The target is a UPF0033 domain-containing protein from Gammaproteobacteria.

Target sequence: MKILDFTSFRCPIPLVQTKLFVKNAKMGTRCQILLSDPGSIQDVPQILKKMGHLVEIQTNGAESPVVLNVEIYGLRNN

Starting nanobody, numbered sequentially along the chain: QVQLVESGGGLVQPGGSLRLSCAASGSISDLFRIGWYRQAPGEQRESVASMHFSGYTEYADSVKGRFTISRDNAKNTVALQMNSLKPEDTAVYYCHAYDFPDDKLYHYWGQGTQVTVSS

Computed backbone of the complex, before any changes:
Amino acid sequence: MKILDFTSFRCPIPLVQTKLFVKNAKMGTRCQILLSDPGSIQDVPQILKKMGHLVEIQTNGAESPVVLNVEIYGLRNN
Amino acid sequence: QVQLVESGGGLVQPGGSLRLSCAASGSISDLFRIGWYRQAPGEQRESVASMHFSGYTEYADSVKGRFTISRDNAKNTVALQMNSLKPEDTAVYYCHAYDFPDDKLYHYWGQGTQVTVSS
Repeated sequence: MKILDFTSFRCPIPLVQTKLFVKNAKMGTRCQILLSDPGSIQDVPQILKKMGHLVEIQTNGAESPVVLNVEIYGLRNN
Repeated sequence: QVQLVESGGGLVQPGGSLRLSCAASGSISDLFRIGWYRQAPGEQRESVASMHFSGYTEYADSVKGRFTISRDNAKNTVALQMNSLKPEDTAVYYCHAYDFPDDKLYHYWGQGTQVTVSS
């Protein structure tokens, strides 16, 4: 499973890099995306869902970094 | 392509208010981030306020509590309400948007509108 660590980046870098990764990823690819920037934490999950990908926010209690579990074109969003 | 046109600039006394408007050709809701930058003479262009497609808003520390960004998707406009204006707010204000249609980040800029705060 690929880990995309964007915790040292601010908007729009995490969003841009996420979009590039998913554009080239095969259907069913799974990855984790790590975010610390407040704008990116709001934007990245929403764009992934809008593009049709499955996104879950890992809810283990930590405020930062936020961990997203992503599946490319996951079944939930169809 | 997106085209941005600003309006609402002008001359105002300290403590006054102005409302800037940015009209977009195309759907503003398809833009990932839209907002306002400003540039004073001899200074670098700085971010003032932004509204993300997600609804997240961000403001420069120097304008927090005084400026409010808003969006009207029905009118394809983004507005910046500027209250309690100070001489330090004097600048050209630019509407700006990002778009990522392919593997490239594209920037769209308005022409700019002058805001002058002078006693």

All structures and binding effects here are computed predictions, not measurements.

## Round 1

Our model suggests that S54→T hinders recognition of the target. In the binder's CDR2, S54 lies against target Q42 and D43 and hydrogen-bonds to D43. Threonine keeps the hydroxyl but yields no reliable binding geometry, so its extra methyl may crowd the site.

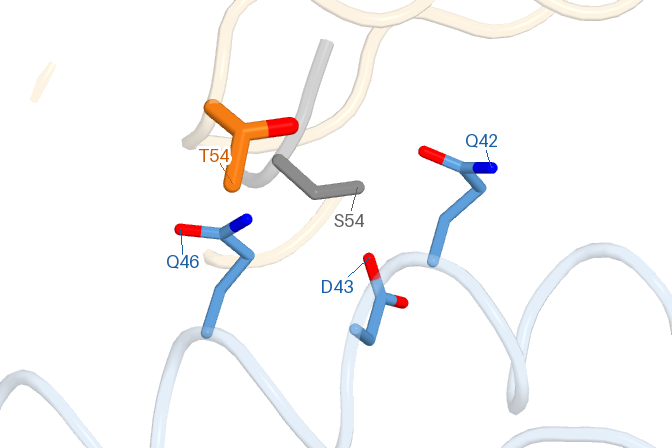
S54→T, with the old side chain gray, the new one orange, and target Q42, D43 and Q46 blue. These views use one predicted model apiece and draw its polar contacts as dashes; some don't hold up in repeat predictions, and the text doesn't count them.

## Round 2

P101→Y seems to leave predicted affinity about intact. Neither residue at this CDR3 position steadily touches the target, although neighboring F100 trades target L15 for L20. The starting design remains the incumbent, the best so far.

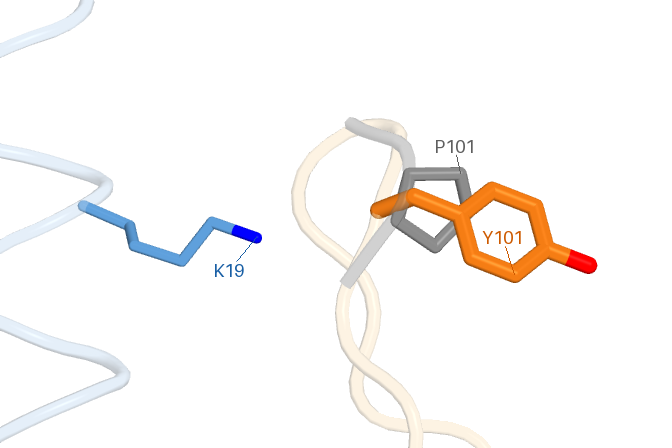
P101→Y with target K19.

## Round 3

F32→V + H52→Y + H107→D, when placed in the incumbent, favorably shifts modelled binding and is carried forward. In CDR1, V32 keeps target L15 and exchanges K19 for P12, a nonpolar pair suited to valine. In CDR2, Y52 still meets target C11, G39 and D43, but lacks histidine's hydrogen bond to D43. Position 107 makes no steady contact.

Binder R33 now reaches target C11, and S54 adds a backbone hydrogen bond with target D43. No single mutation can take the credit.

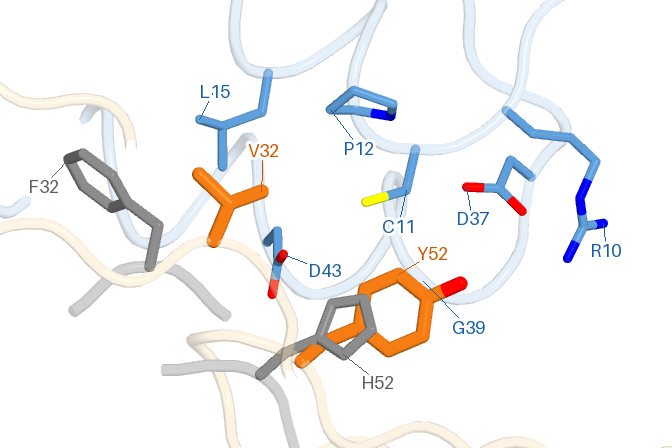
H52→Y and F32→V with target C11, P12, L15, G39 and D43.

## Round 4

Relative to the incumbent, V32→Y + Y52→F + F100→L is predicted to bind far worse. No dependable complex emerges. Tyrosine may crowd target P12 and L15, while leucine may cover target V16, K19 and L20 less well than CDR3's F100, but these effects cannot be separated.

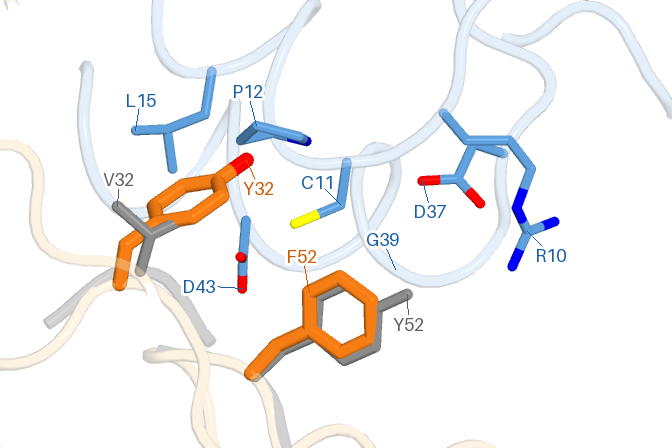
Y52→F and V32→Y laid onto the earlier pose, with target C11, P12, L15 and D43.

## Round 5

Carrying S54→H, the modelled complex appears far less stable than the incumbent's. Serine makes both side-chain and backbone hydrogen bonds with target D43, whereas the histidine variant cannot be placed reliably. As with threonine, limited room is a plausible cause.

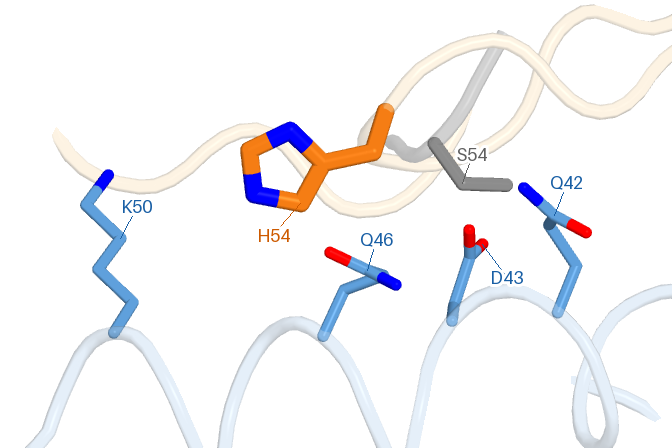
S54→H with target Q42, D43, Q46 and K50.

## Round 6

Under D30→T + S54→G + D103→S, predicted affinity moves sharply downward. The mutations remove D30's salt bridge to target K19, D103's to target K23, and the hydroxyl that bonds to target D43. Any of these losses could explain why the binder's placement becomes uncertain.

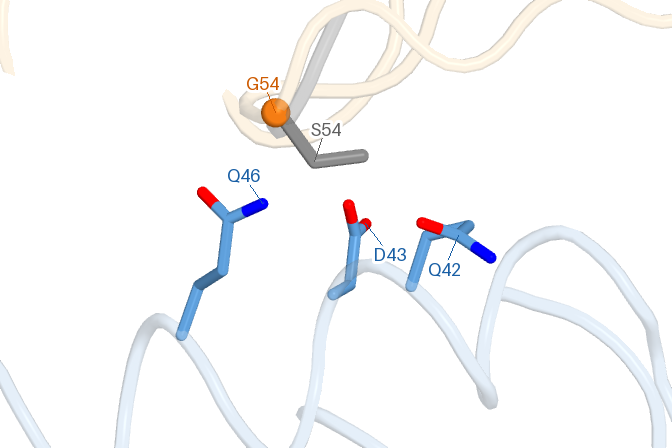
S54→G laid onto the earlier pose, with target Q42, D43 and Q46.

## Round 7

Our model suggests that Y52→F + Y56→R + Y98→F hinders recognition. In CDR2, R56 gains a salt bridge to target D43 but gives up tyrosine's contact with P38. F52 retains only target C11, and F98 stays on target P12. Binder R33 leaves C11, and S54 loses both hydrogen bonds to D43. The new charge pair apparently cannot repay these losses.

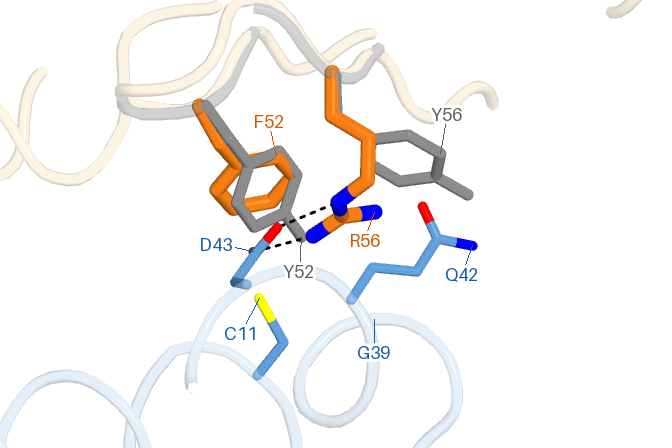
Y56→R and Y52→F, the old binder laid onto the new pose, with target C11, G39, Q42 and D43.

## Round 8

F100→W seems to diminish predicted affinity greatly. Phenylalanine rests against V16, K19 and L20 on a target helix. Tryptophan is also aromatic, yet gives no convincing complex, perhaps because its double ring is too large for this patch.

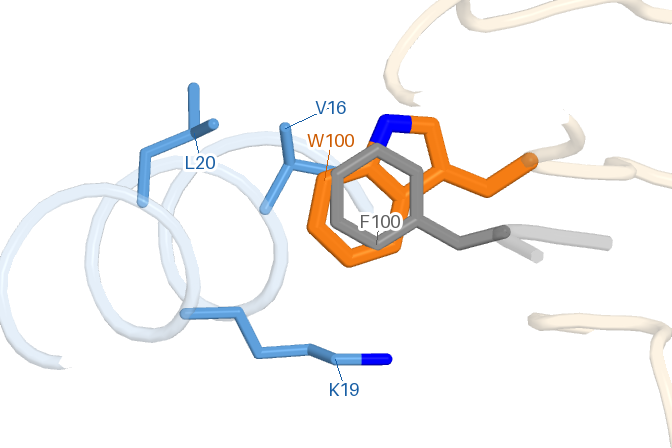
F100→W with target V16, K19 and L20.

## Round 9

Y52→E, placed in the incumbent, favorably shifts computed binding and is kept. Glutamate preserves the contacts with target C11, G39 and D43, but brings negative charge near D37 and D43, which should repel it. Meanwhile, binder E58 no longer sits close to D37, and S54's backbone hydrogen bond moves from target D43 to Q42. The contacts do not clearly explain the gain.

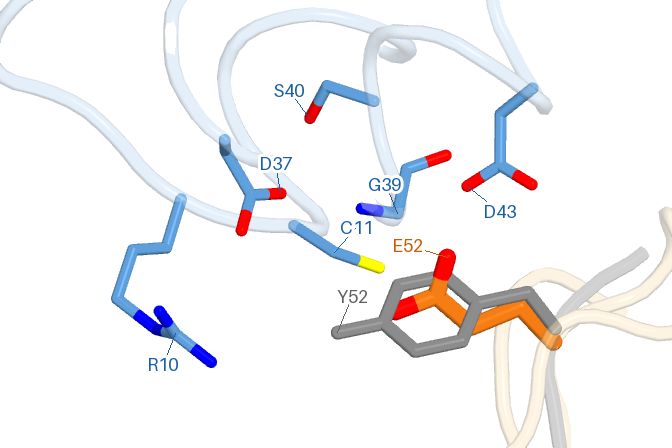
Y52→E with target R10, C11, D37, G39 and D43.

## Round 10

Relative to the incumbent, Y98→E is expected to bind far worse. In CDR3, Y98 leans on target P12, a typical pairing of an aromatic ring with proline. The glutamate variant finds no trustworthy placement. Losing the ring or adding charge may be costly in this background, which already carries E52.

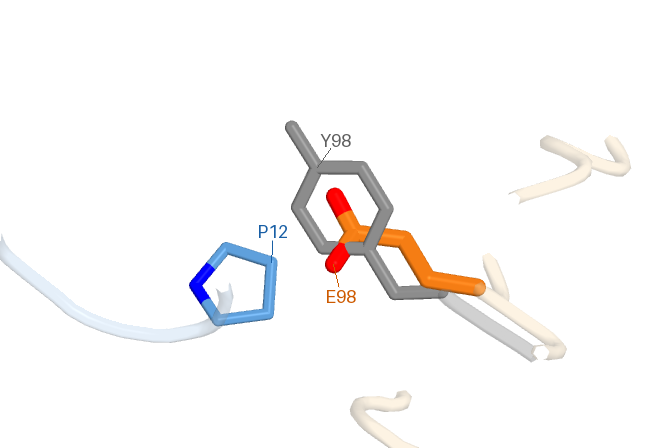
Y98→E with target P12.

## Round 11

Carrying R33→S + S54→E + F100→L, the predicted complex appears far less stable, and its geometry is uncertain. The mutations shorten a side chain touching target C11, put an acid beside target D43, and remove the ring from target V16 and L20. Each could contribute.

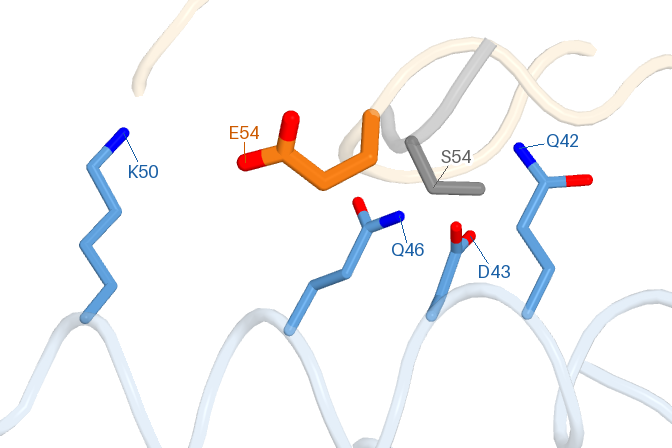
S54→E with target Q42, D43, Q46 and K50.

## Round 12

Under Y56→R + Y98→L + L105→K, computed affinity falls steeply, with no reliable docking. Aromatic rings disappear from two target prolines, P38 and P12, and a charge replaces a leucine that grazes target P12 and V16. Reduced nonpolar coverage is one possible cause.

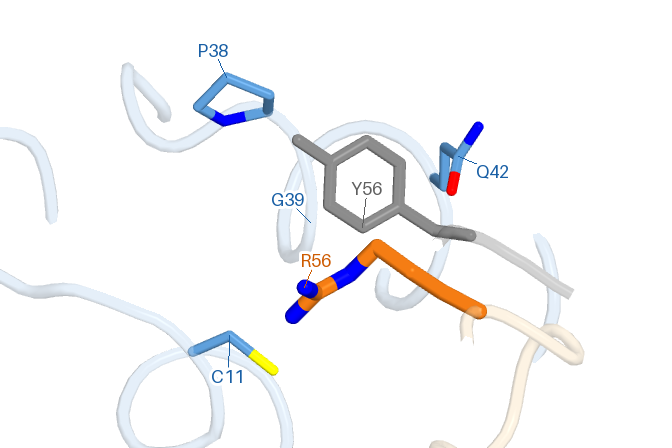
Y56→R with target C11, P38, G39 and Q42.

## Round 13

Our model suggests that G55→I + E58→S + F100→V severely hinders recognition. The new contacts are unresolved. Isoleucine adds bulk where glycine skims target Q42, serine cannot keep E58's salt bridge to target R10, and valine offers target V16 and L20 less surface.

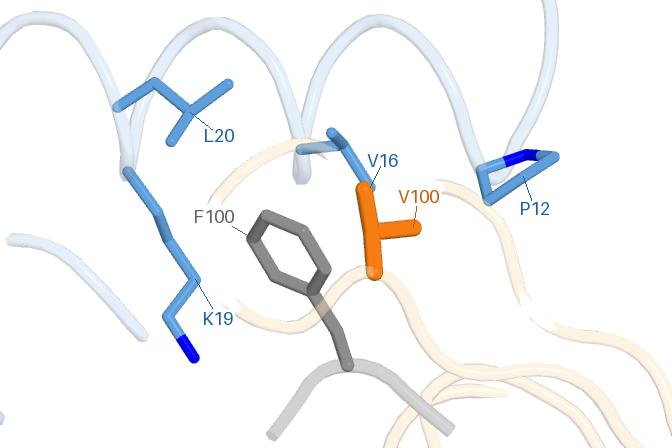
F100→V laid onto the earlier pose, with target P12, V16, K19 and L20.

## Round 14

R33→L seems to diminish modelled affinity greatly. Both side chains at this CDR1 position touch target C11, and only the backbone hydrogen bond between binder S54 and target Q42 is lost. That hardly explains so large a drop.

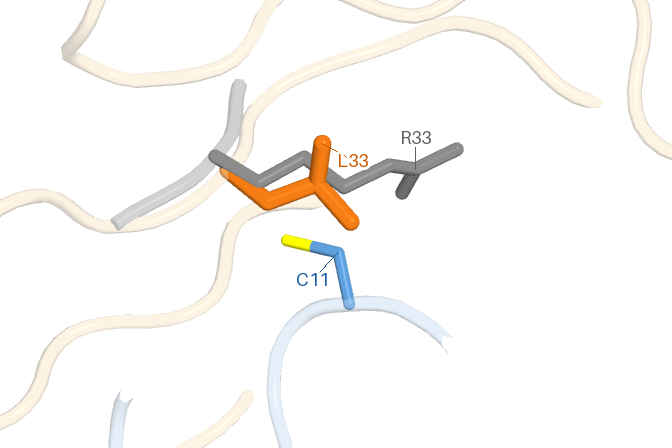
R33→L with target C11.

## Round 15

E52→M + Y56→H + F100→Y, placed in the incumbent, shifts predicted binding very unfavorably. No clear binding mode remains. Two mutations alter side chains around target G39, and the third adds a hydroxyl near nonpolar target V16 and L20, so the blame cannot be assigned.

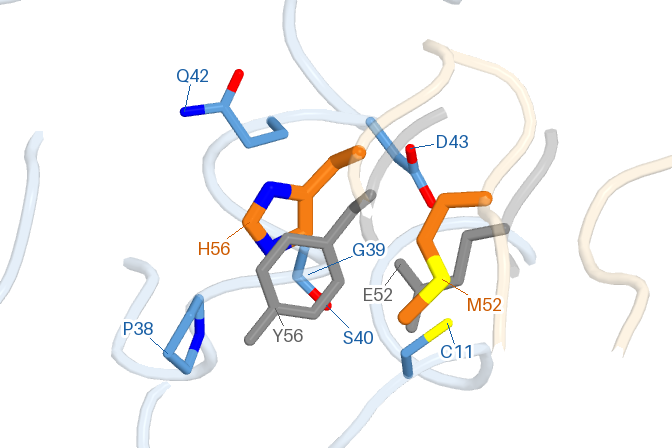
E52→M and Y56→H with target C11, P38, G39, Q42 and D43.

## Round 16

Relative to the incumbent, F53→L + G55→S + L105→Y is predicted to bind far worse, without a settled geometry. In CDR2, F53 covers target L15, D43 and I47, which leucine may span less well. The other mutations enlarge residues that only brush the target and could cause crowding.

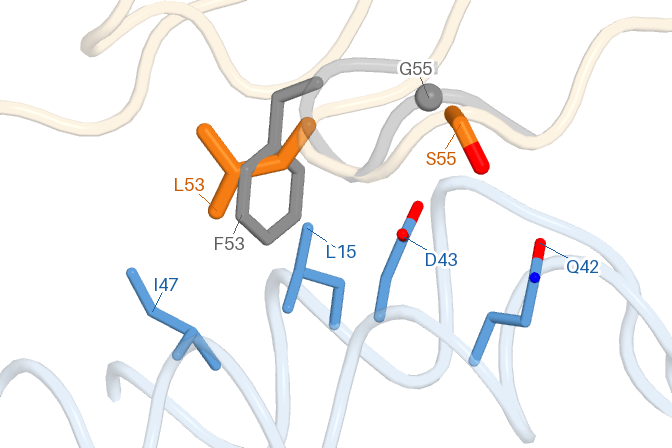
F53→L and G55→S with target L15, Q42, D43 and I47.

## Round 17

Carrying L31→F + E52→Y + Y98→E, the modelled complex appears more stable, and this design becomes the incumbent. F31 has no steady target contact. Y52 touches target C11 and P12, while E98 only grazes P12. Binder D30 gains a salt bridge to target K50, and S54 and F100 gain backbone hydrogen bonds with target D43 and K19, respectively. Some contacts go, including binder R33's with C11.

Y98→E alone is damaging in round 10. Here Y52 may compensate by covering P12 and removing an acid, though no variant isolates this effect.

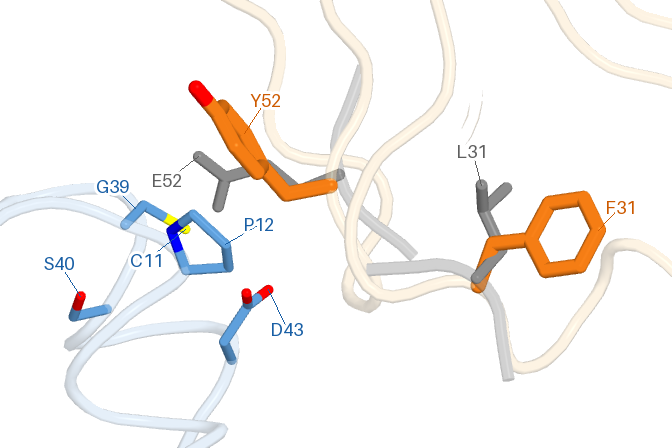
E52→Y and L31→F with target C11, P12, G39 and D43.

## Round 18

Under V32→L + I34→V + E98→F, expected affinity moves far downward. L32 keeps target P12 and L15, V34 makes no steady contact, and F98 returns a ring to P12. However, Y52 loses target P12, F53 loses target L15, and F100 loses its backbone bond with target K19. The larger side chains may displace their neighbors.

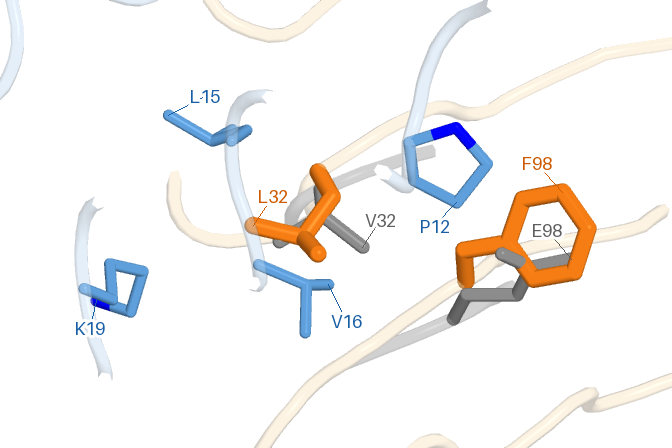
V32→L and E98→F with target P12, L15, V16 and K19.

## What the target wants

The best design comes from round 17 and is predicted to bind far better than the start. It carries L31→F + F32→V + H52→Y + Y98→E + H107→D.

Final sequence: QVQLVESGGGLVQPGGSLRLSCAASGSISDFVRIGWYRQAPGEQRESVASMYFSGYTEYADSVKGRFTISRDNAKNTVALQMNSLKPEDTAVYYCHAEDFPDDKLYDYWGQGTQVTVSS

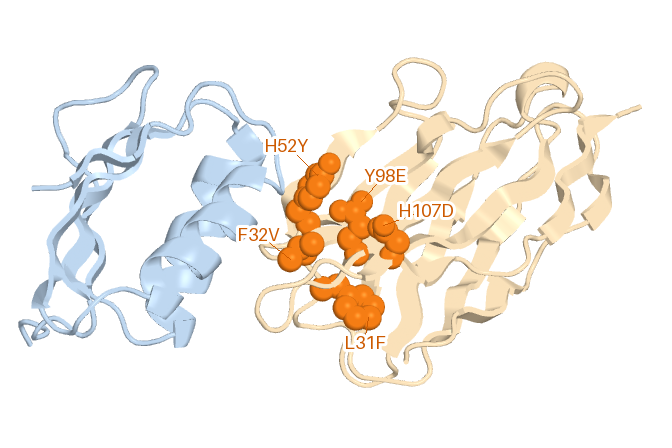
The final complex, with the target pale blue, the binder pale orange and side chains that differ from the start as orange spheres.

The predictions favor nonpolar coverage of the target's helices: binder F100 on V16, K19 and L20, binder F53 on L15 and I47, and binder Y56 on P38, G39 and Q42. They also favor a compact V32 against target P12 and L15, with a tyrosine on P12 from position 52 or 98. The best choice at either of those two positions seems to depend on the other.

Among polar residues, the predictions favor a small S54 hydrogen-bonded to target D43, and R33 over leucine for unclear reasons. Binder acids meet target bases: D30 with K50, E58 with R10, and D102 and D103 with K23.

Single mutations argue against enlarging S54 or F100. Combined mutations suggest, less directly, avoiding loss of the rings at 53, 56 and 100, removal of the salt bridges, and extra bulk around target P12.